Substitutions in a minibinder designed against a bacterial DNA repair protein

The target was a DNA repair protein, or possibly one domain of it, from a Bacteroidota bacterium.

Target sequence: MARNKFKHTPSDVFPAGVFELEVSYTRKATARIKLTSSDEVAVFARTFIYKPGSIQYCERFFVLLLSRSNECFGFKQISQGGITATFTDAKLIFQTALLCHAPQIILLHNHPSGNTTPSSADLSMTKQIKKGGALLEIKVLDHVILTADGYSSLADDGLM

Starting binder sequence: MKFDEEKMQKLIEKVKKLLKGNDGKAPMVLEAILSAMQQVPPDQSKEVKKRILKAFENFVEKFVKDPEVKKLANEIIKEFKKFIN

Predicted starting complex, target first:
Amino acid sequence: MARNKFKHTPSDVFPAGVFELEVSYTRKATARIKLTSSDEVAVFARTFIYKPGSIQYCERFFVLLLSRSNECFGFKQISQGGITATFTDAKLIFQTALLCHAPQIILLHNHPSGNTTPSSADLSMTKQIKKGGALLEIKVLDHVILTADGYSSLADDGLM
Amino acid sequence: MKFDEEKMQKLIEKVKKLLKGNDGKAPMVLEAILSAMQQVPPDQSKEVKKRILKAFENFVEKFVKDPEVKKLANEIIKEFKKFIN
């Protein structure tokens, strides 16, 4: 049986024993984390995704992968340094969701400034991802913007 | 017949070239599906492979109108079925 070939990131580019993950779904935890509110998403993000202090450092954009019962089984960083390339990010989001068999996703990023207000780019990108998801029967449940002291939810605020 | 990875990659790249310059959601979604098909590991479960193929088949049926793209998509489907088996 032939192994999938990784894009070249040889083991000597990463710490010893670490290499780039295969493009495949693998569940490693016996318990799954249910995310049924924006507050739970924010708590999850602070606990498992952002290192202490990193929220104030630079923008990082993630997709959270959820089952139909709202259980988060994975997440992936899509971009860093701001939201600038919507079609490339959208393609990677859907590619990830398809490969991981995720019927539902949540979009997540941080504003280092502390301003929870979505930018026009945030709104436009969310709308595009939601429309693209509909073509694939992938639900975009929310887009959460995280700051050091708070968060906002586009779904809760009626902005998506 | 045996799965031909080089043939499938060539077919997929042909479709991607035909989609260049199209900014709509349908071309973007089609490219995302094609990229996922390119990256499915050989040892991925048949169930996941079949679901990706089904997503592609449904999308092509519902949203692809161009006869040339549709012909290439059908060749991709045929080749991907060999990859599943």

All structures, and all verdicts on whether a change strengthened, weakened or preserved binding, were computed rather than measured.

The first mutant carried R51→Y, in helix 3 of the binder. Its complex with the target was predicted to be much tighter than that of the starting design. R51 had lain against target H101 and formed a hydrogen bond with it. Y51 gave up that bond but kept the contact and also reached target L98. An aromatic ring probably covered this partly nonpolar surface better than a flexible, charged side chain. The mutant became the working design.

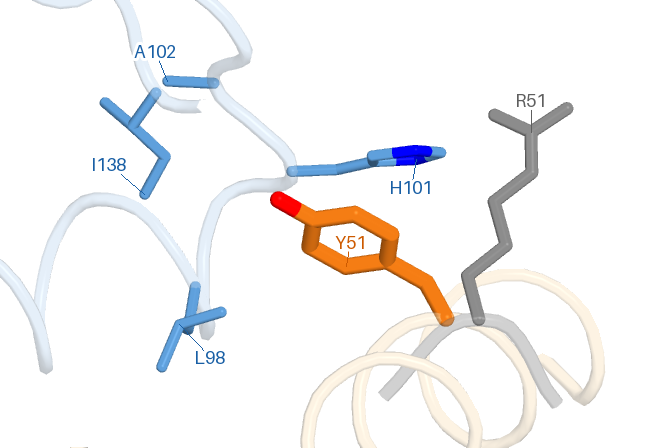
R51→Y near target L98, H101, A102 and I138, with the old side chain in gray, the new one in orange and target residues in blue. Only one of the repeated predictions is pictured each time, with dashes for its possible hydrogen bonds; a bond that most other predictions lack is treated as absent in the text.

V40→W, in the binder loop after helix 2, seemed in the prediction to diminish affinity sharply. V40 had only grazed target L99, and with tryptophan no reliable binding arrangement emerged. The large indole may not have fitted at this position. V40 was retained.

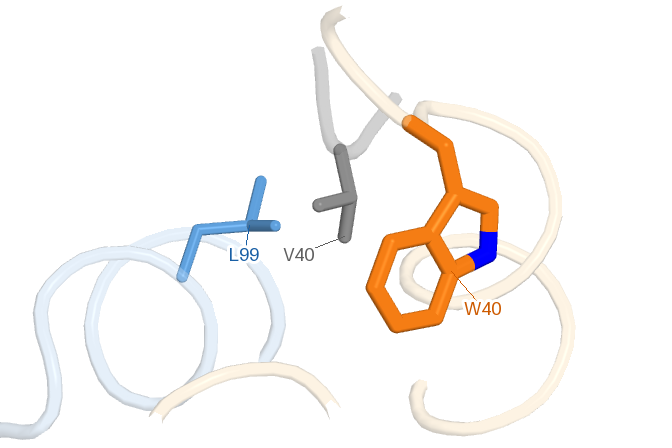
V40→W beside target L99.

With A26→K in helix 2 and F63→Y in helix 3, the binder was predicted to bind more tightly. Position 26 brushed target L135 both before and after, and Y63 rested on L135 as F63 had. The contacts therefore did not explain the gain, and neither substitution could be credited alone. Both entered the working design.

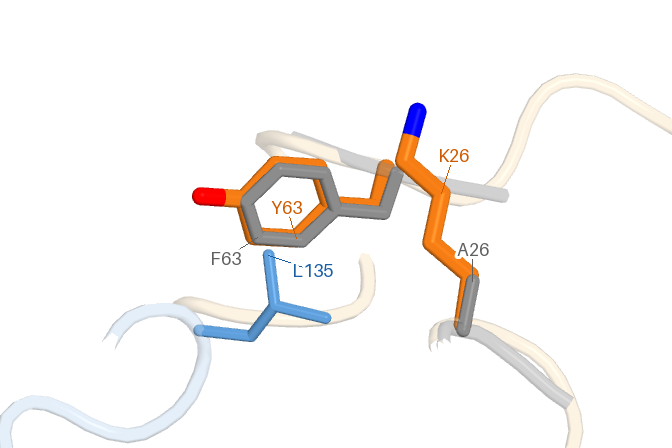
F63→Y and A26→K around target L135.

As a variant of the working design, the helix 2 mutant K25→I with K26→N was computed to be a far weaker binder. K25 had contacted target K131 and L135, whereas I25 lay against Q128 and G132. N26, like K26, hardly met L135. Further along the helix, binder Q39 lost its hydrogen bond to target Q95, suggesting that the helix sat slightly differently. The pair was discarded without the effects being separated.

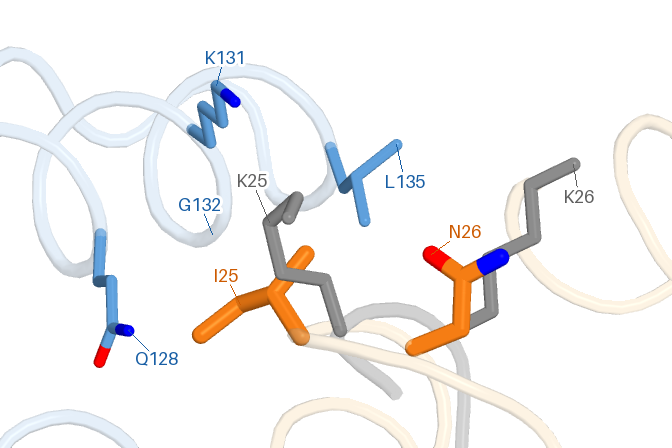
K25→I and K26→N near target Q128, K131, G132 and L135.

Introducing S35→N in helix 2 and I52→V in helix 3 greatly loosened the modelled grip on the target. S35 had sat against target Q95, but N35 only skimmed Q95 and K91. The shorter V52 kept target L98 and lost L99. Elsewhere, binder V40 gained contact with L99, M28 lost target K91, and K25 came close to the similarly charged target K131. Poorer packing at either substituted site could have contributed, and neither change was kept.

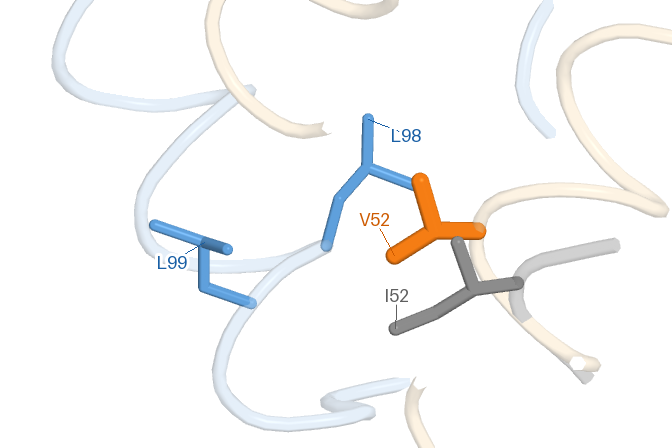
I52→V beside target L98 and L99.

For K26→V with I33→Y, both in helix 2, the predicted outcome was much looser binding. No dependable complex was obtained. K26 had been marginal to the interface, while I33 had nestled against target L98 and L136. Crowding of these leucines by tyrosine was a plausible cause, although it was not tested alone. The working design was unchanged.

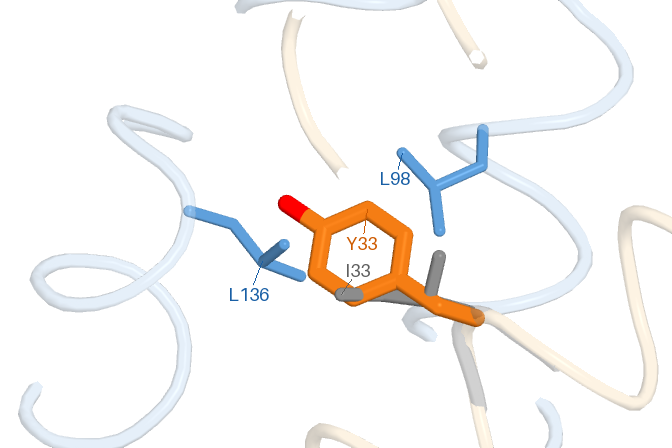
I33→Y near target L98 and L136, with the mutant superimposed on the pose of the earlier design.

The complex between the target and the helix 2 mutant E31→N was predicted to be far weaker than that of the working design. E31 had packed against target K91 and formed a salt bridge with it. With the shorter, neutral asparagine, the binder could not be placed with confidence, which suggested that the charge pair helped to anchor the helix. E31 was retained.

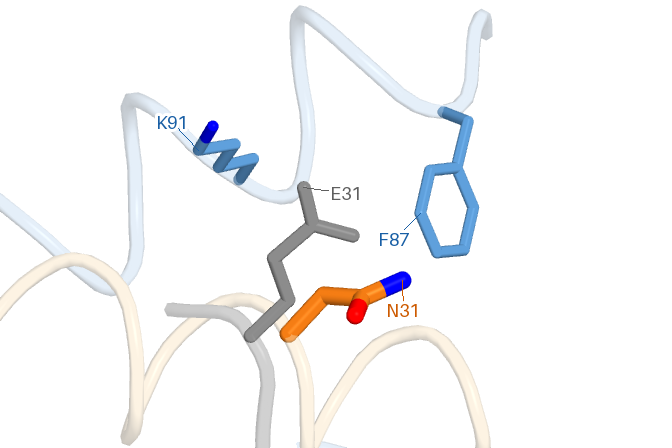
E31→N near target F87 and K91.

K25→P, at the start of helix 2, appeared to enhance the computed affinity. P25 kept the contact with target K131 and lost that with L135, so added packing was not the explanation. Proline is well suited to the first turn of a helix, and it also removed a positive charge from the vicinity of K131. Either effect may have helped. The substitution was carried into the working design.

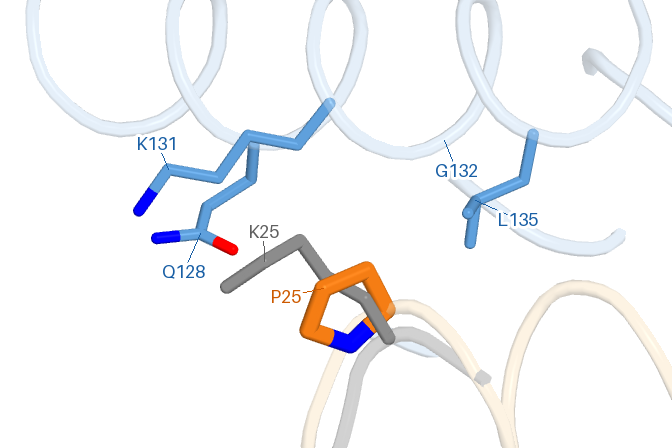
K25→P near target Q128, K131, G132 and L135.

With Q44→G, in the loop before helix 3, the binder was expected to bind much less tightly. Q44 had made only a glancing contact with target L99, and G44 made no persistent contact. The binder nevertheless shifted on the target. The salt bridge from E31 to target K91 was lost, as was the packing of S35 on target Q95 and of I52 on L99. Glycine may have made the link between the two binding helices too flexible. It was not adopted.

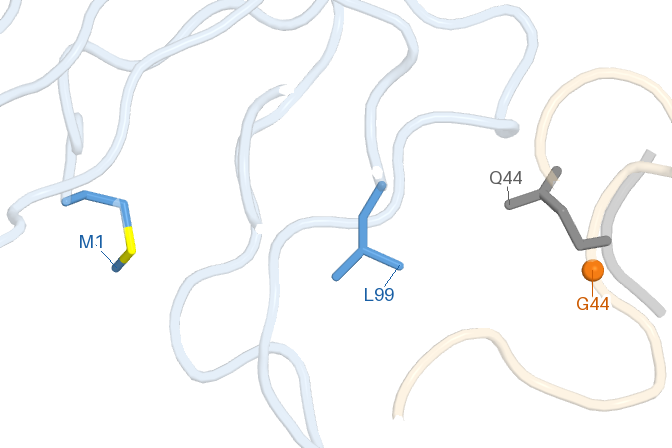
Q44→G with target M1 and L99.

The mutant combining E31→N with E68→K, in helix 4, was predicted to be a much weaker binder than the working design. N31 lay against target F87 and K91 but could not form the salt bridge, and binder K16 came near K91, bringing like charges together. Position 68 had no lasting contact with the target in either form. Both substitutions made the binder more positive, which may have been unfavorable opposite K91, and both were dropped.

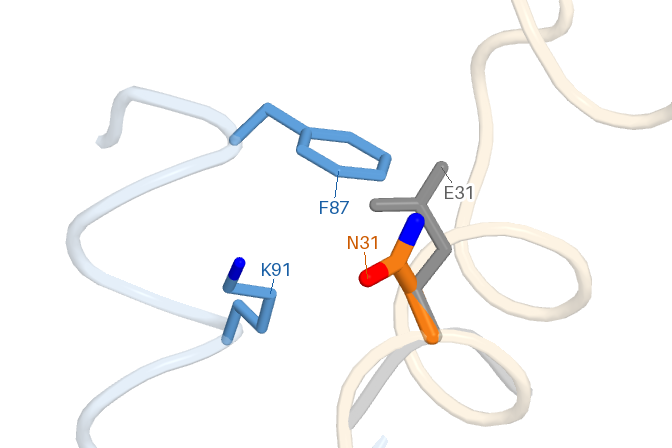
E31→N beside target F87 and K91.

Placing V69→I in helix 4 left the modelled grip on the target essentially unchanged. Neither side chain engaged the target steadily, so this conservative exchange had little opportunity to affect the interface. The working design kept V69.

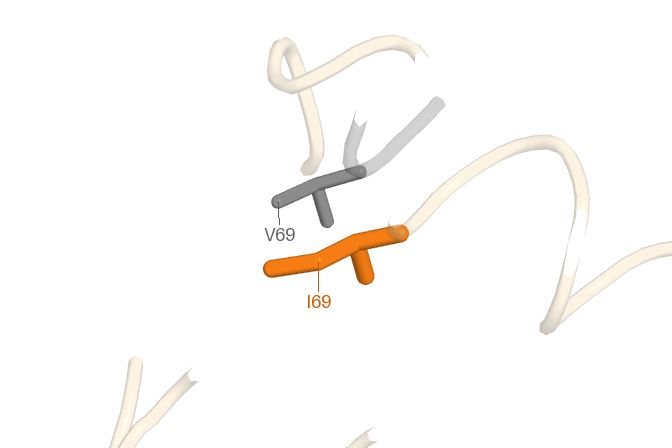
V69→I, with no target residue close enough to be drawn.

E31→G together with Y51→L gave a binder predicted to be far looser than the working design. G31 scarcely reached target K91 and offered it no charge. L51 still met target H101 but no longer L98, and the neighboring binder residue I52 lost both L98 and L99. Two separate parts of the interface had thus been thinned, and the loss could not be apportioned between them. Neither substitution was retained.

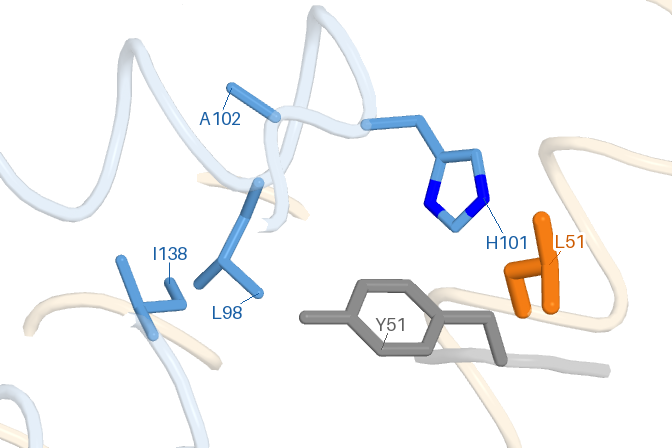
Y51→L near target L98, H101, A102 and I138.

E31→N was then examined alone again, now with P25 present. The complex was computed to be less tight than that of the working design. This time N31 could be placed against target K91, but the salt bridge was absent. The penalty was milder than before yet ran in the same direction, implying that contact alone did not replace the charge. E31 stayed.

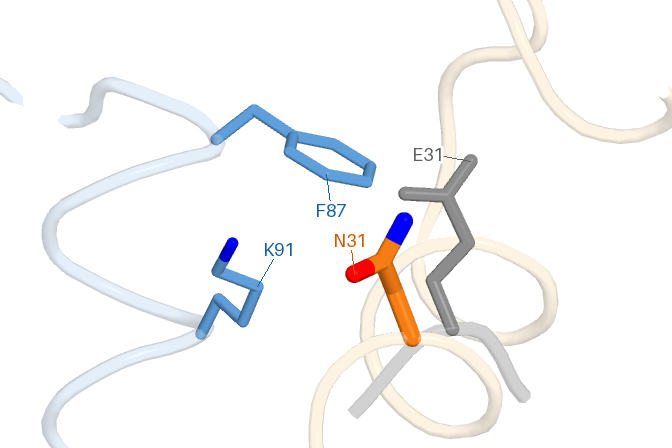
E31→N next to target F87 and K91.

M28→I combined with E31→N seemed to diminish the predicted affinity. M28, in helix 2, had spanned target F87, A90, K91 and F94, whereas the shorter, branched I28 reached only F87 and A90. Binder V29 picked up F94. N31 touched F87 and K91 without a salt bridge, and binder K16 again approached K91. Because E31→N alone had fared similarly, no separate cost could be assigned to I28. The pair was set aside.

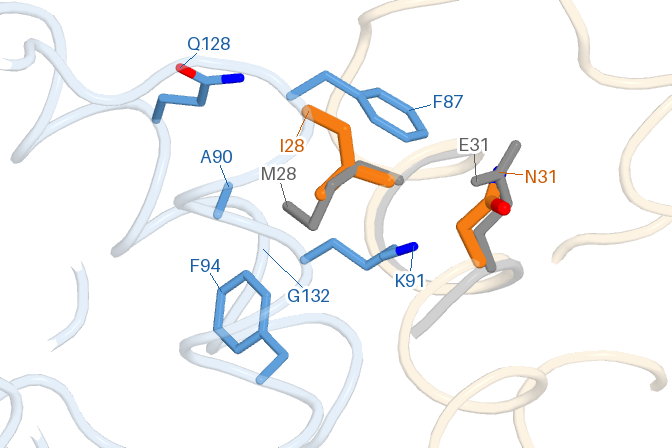
M28→I and E31→N near target F87, A90, K91 and F94.

With D23→T, in the loop leading into helix 2, the binder appeared in the model to bind far less tightly. D23 had only brushed target F87, and T23 had no consistent contact, a difference too small to account for the result. The aspartate may have stabilized the loop or contributed useful negative charge. D23 was kept.

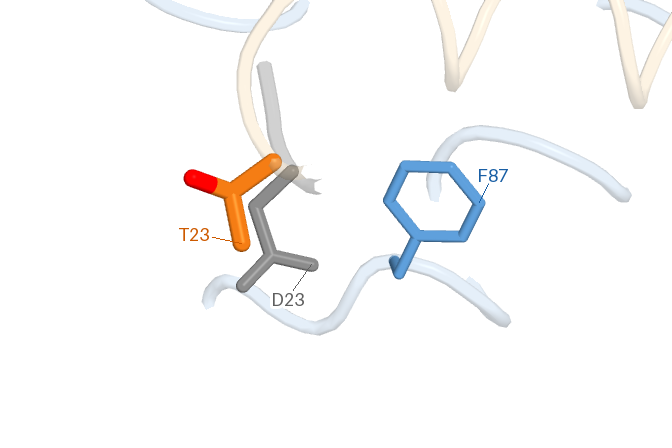
D23→T near target F87.

As a variant of the working design, P25→D was predicted to be an about equally effective binder. D25 lay against target K131 as P25 had, with no salt bridge evident, and binder A32 lost contact with target F94. Like proline, aspartate suits the start of a helix and carries no positive charge, which may explain their equivalence. Isoleucine was also not positive, but it is less suited to a helix start and had been tried only alongside K26→N. P25 remained.

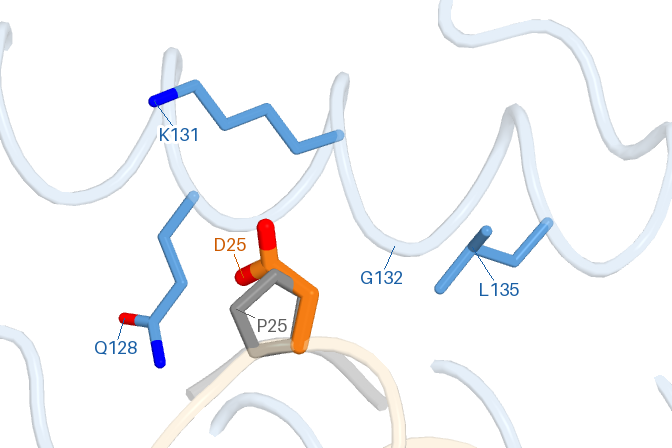
P25→D near target Q128, K131, G132 and L135.

Adding V29→T and Q39→K, both in helix 2, severely loosened the predicted grip, and no trustworthy pose was found. V29 had occupied a nonpolar patch formed by target G132, L135 and L136, where a threonine hydroxyl would probably lack a partner. Q39 had supplied the hydrogen bond to target Q95, which lysine might not have preserved. Either change could have been responsible, and neither was kept.

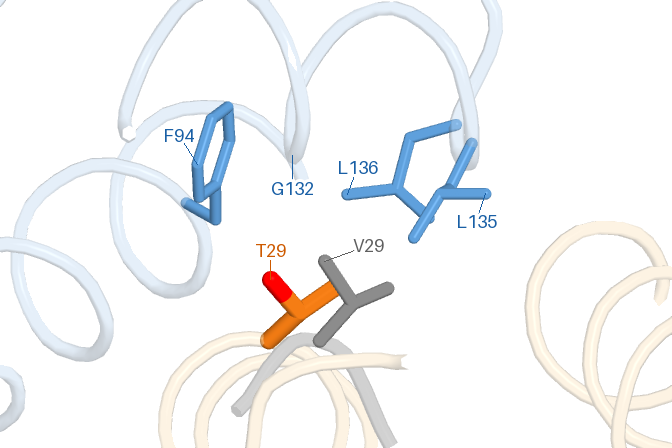
V29→T near target F94, G132, L135 and L136, with the mutant overlaid on the pose of the earlier design.

The best design overall carried K25→P, A26→K, R51→Y and F63→Y. It was predicted to bind far more tightly than the starting design, through a confidently modelled interface.

Final binder sequence: MKFDEEKMQKLIEKVKKLLKGNDGPKPMVLEAILSAMQQVPPDQSKEVKKYILKAFENFVEKYVKDPEVKKLANEIIKEFKKFIN

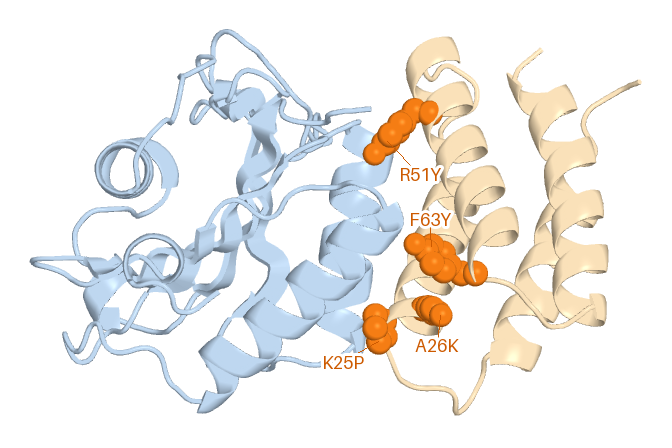
The final complex, with the target in pale blue, the binder in pale orange and side chains that differ from the start as orange spheres.

Taken together, the predictions favored a largely nonpolar face on binder helices 2 and 3, edged by polar contacts. In the best design, M28 covered target F87, A90, K91 and F94, while V29, A32, I33, A36, V40 and I52 met the surface that included F94, L98, L99, L135 and L136. F59 and Y63 rested on target L135. The best-supported individual preferences were tyrosine at 51, against target L98 and H101, glutamate at 31, paired with target K91, and proline or aspartate rather than lysine at 25, beside target K131. Binder S35 and Q39 engaged target Q95, and K62 formed a salt bridge with target E137, although none of these was varied alone.

The predictions disfavored removing the charge at 31, placing tryptophan at 40, and making the loop substitutions D23→T or Q44→G, even though those loop residues had little contact with the target. Paired substitutions also argued, less conclusively, against a polar residue at 29, a bulky one at 33 and a shorter one at 52.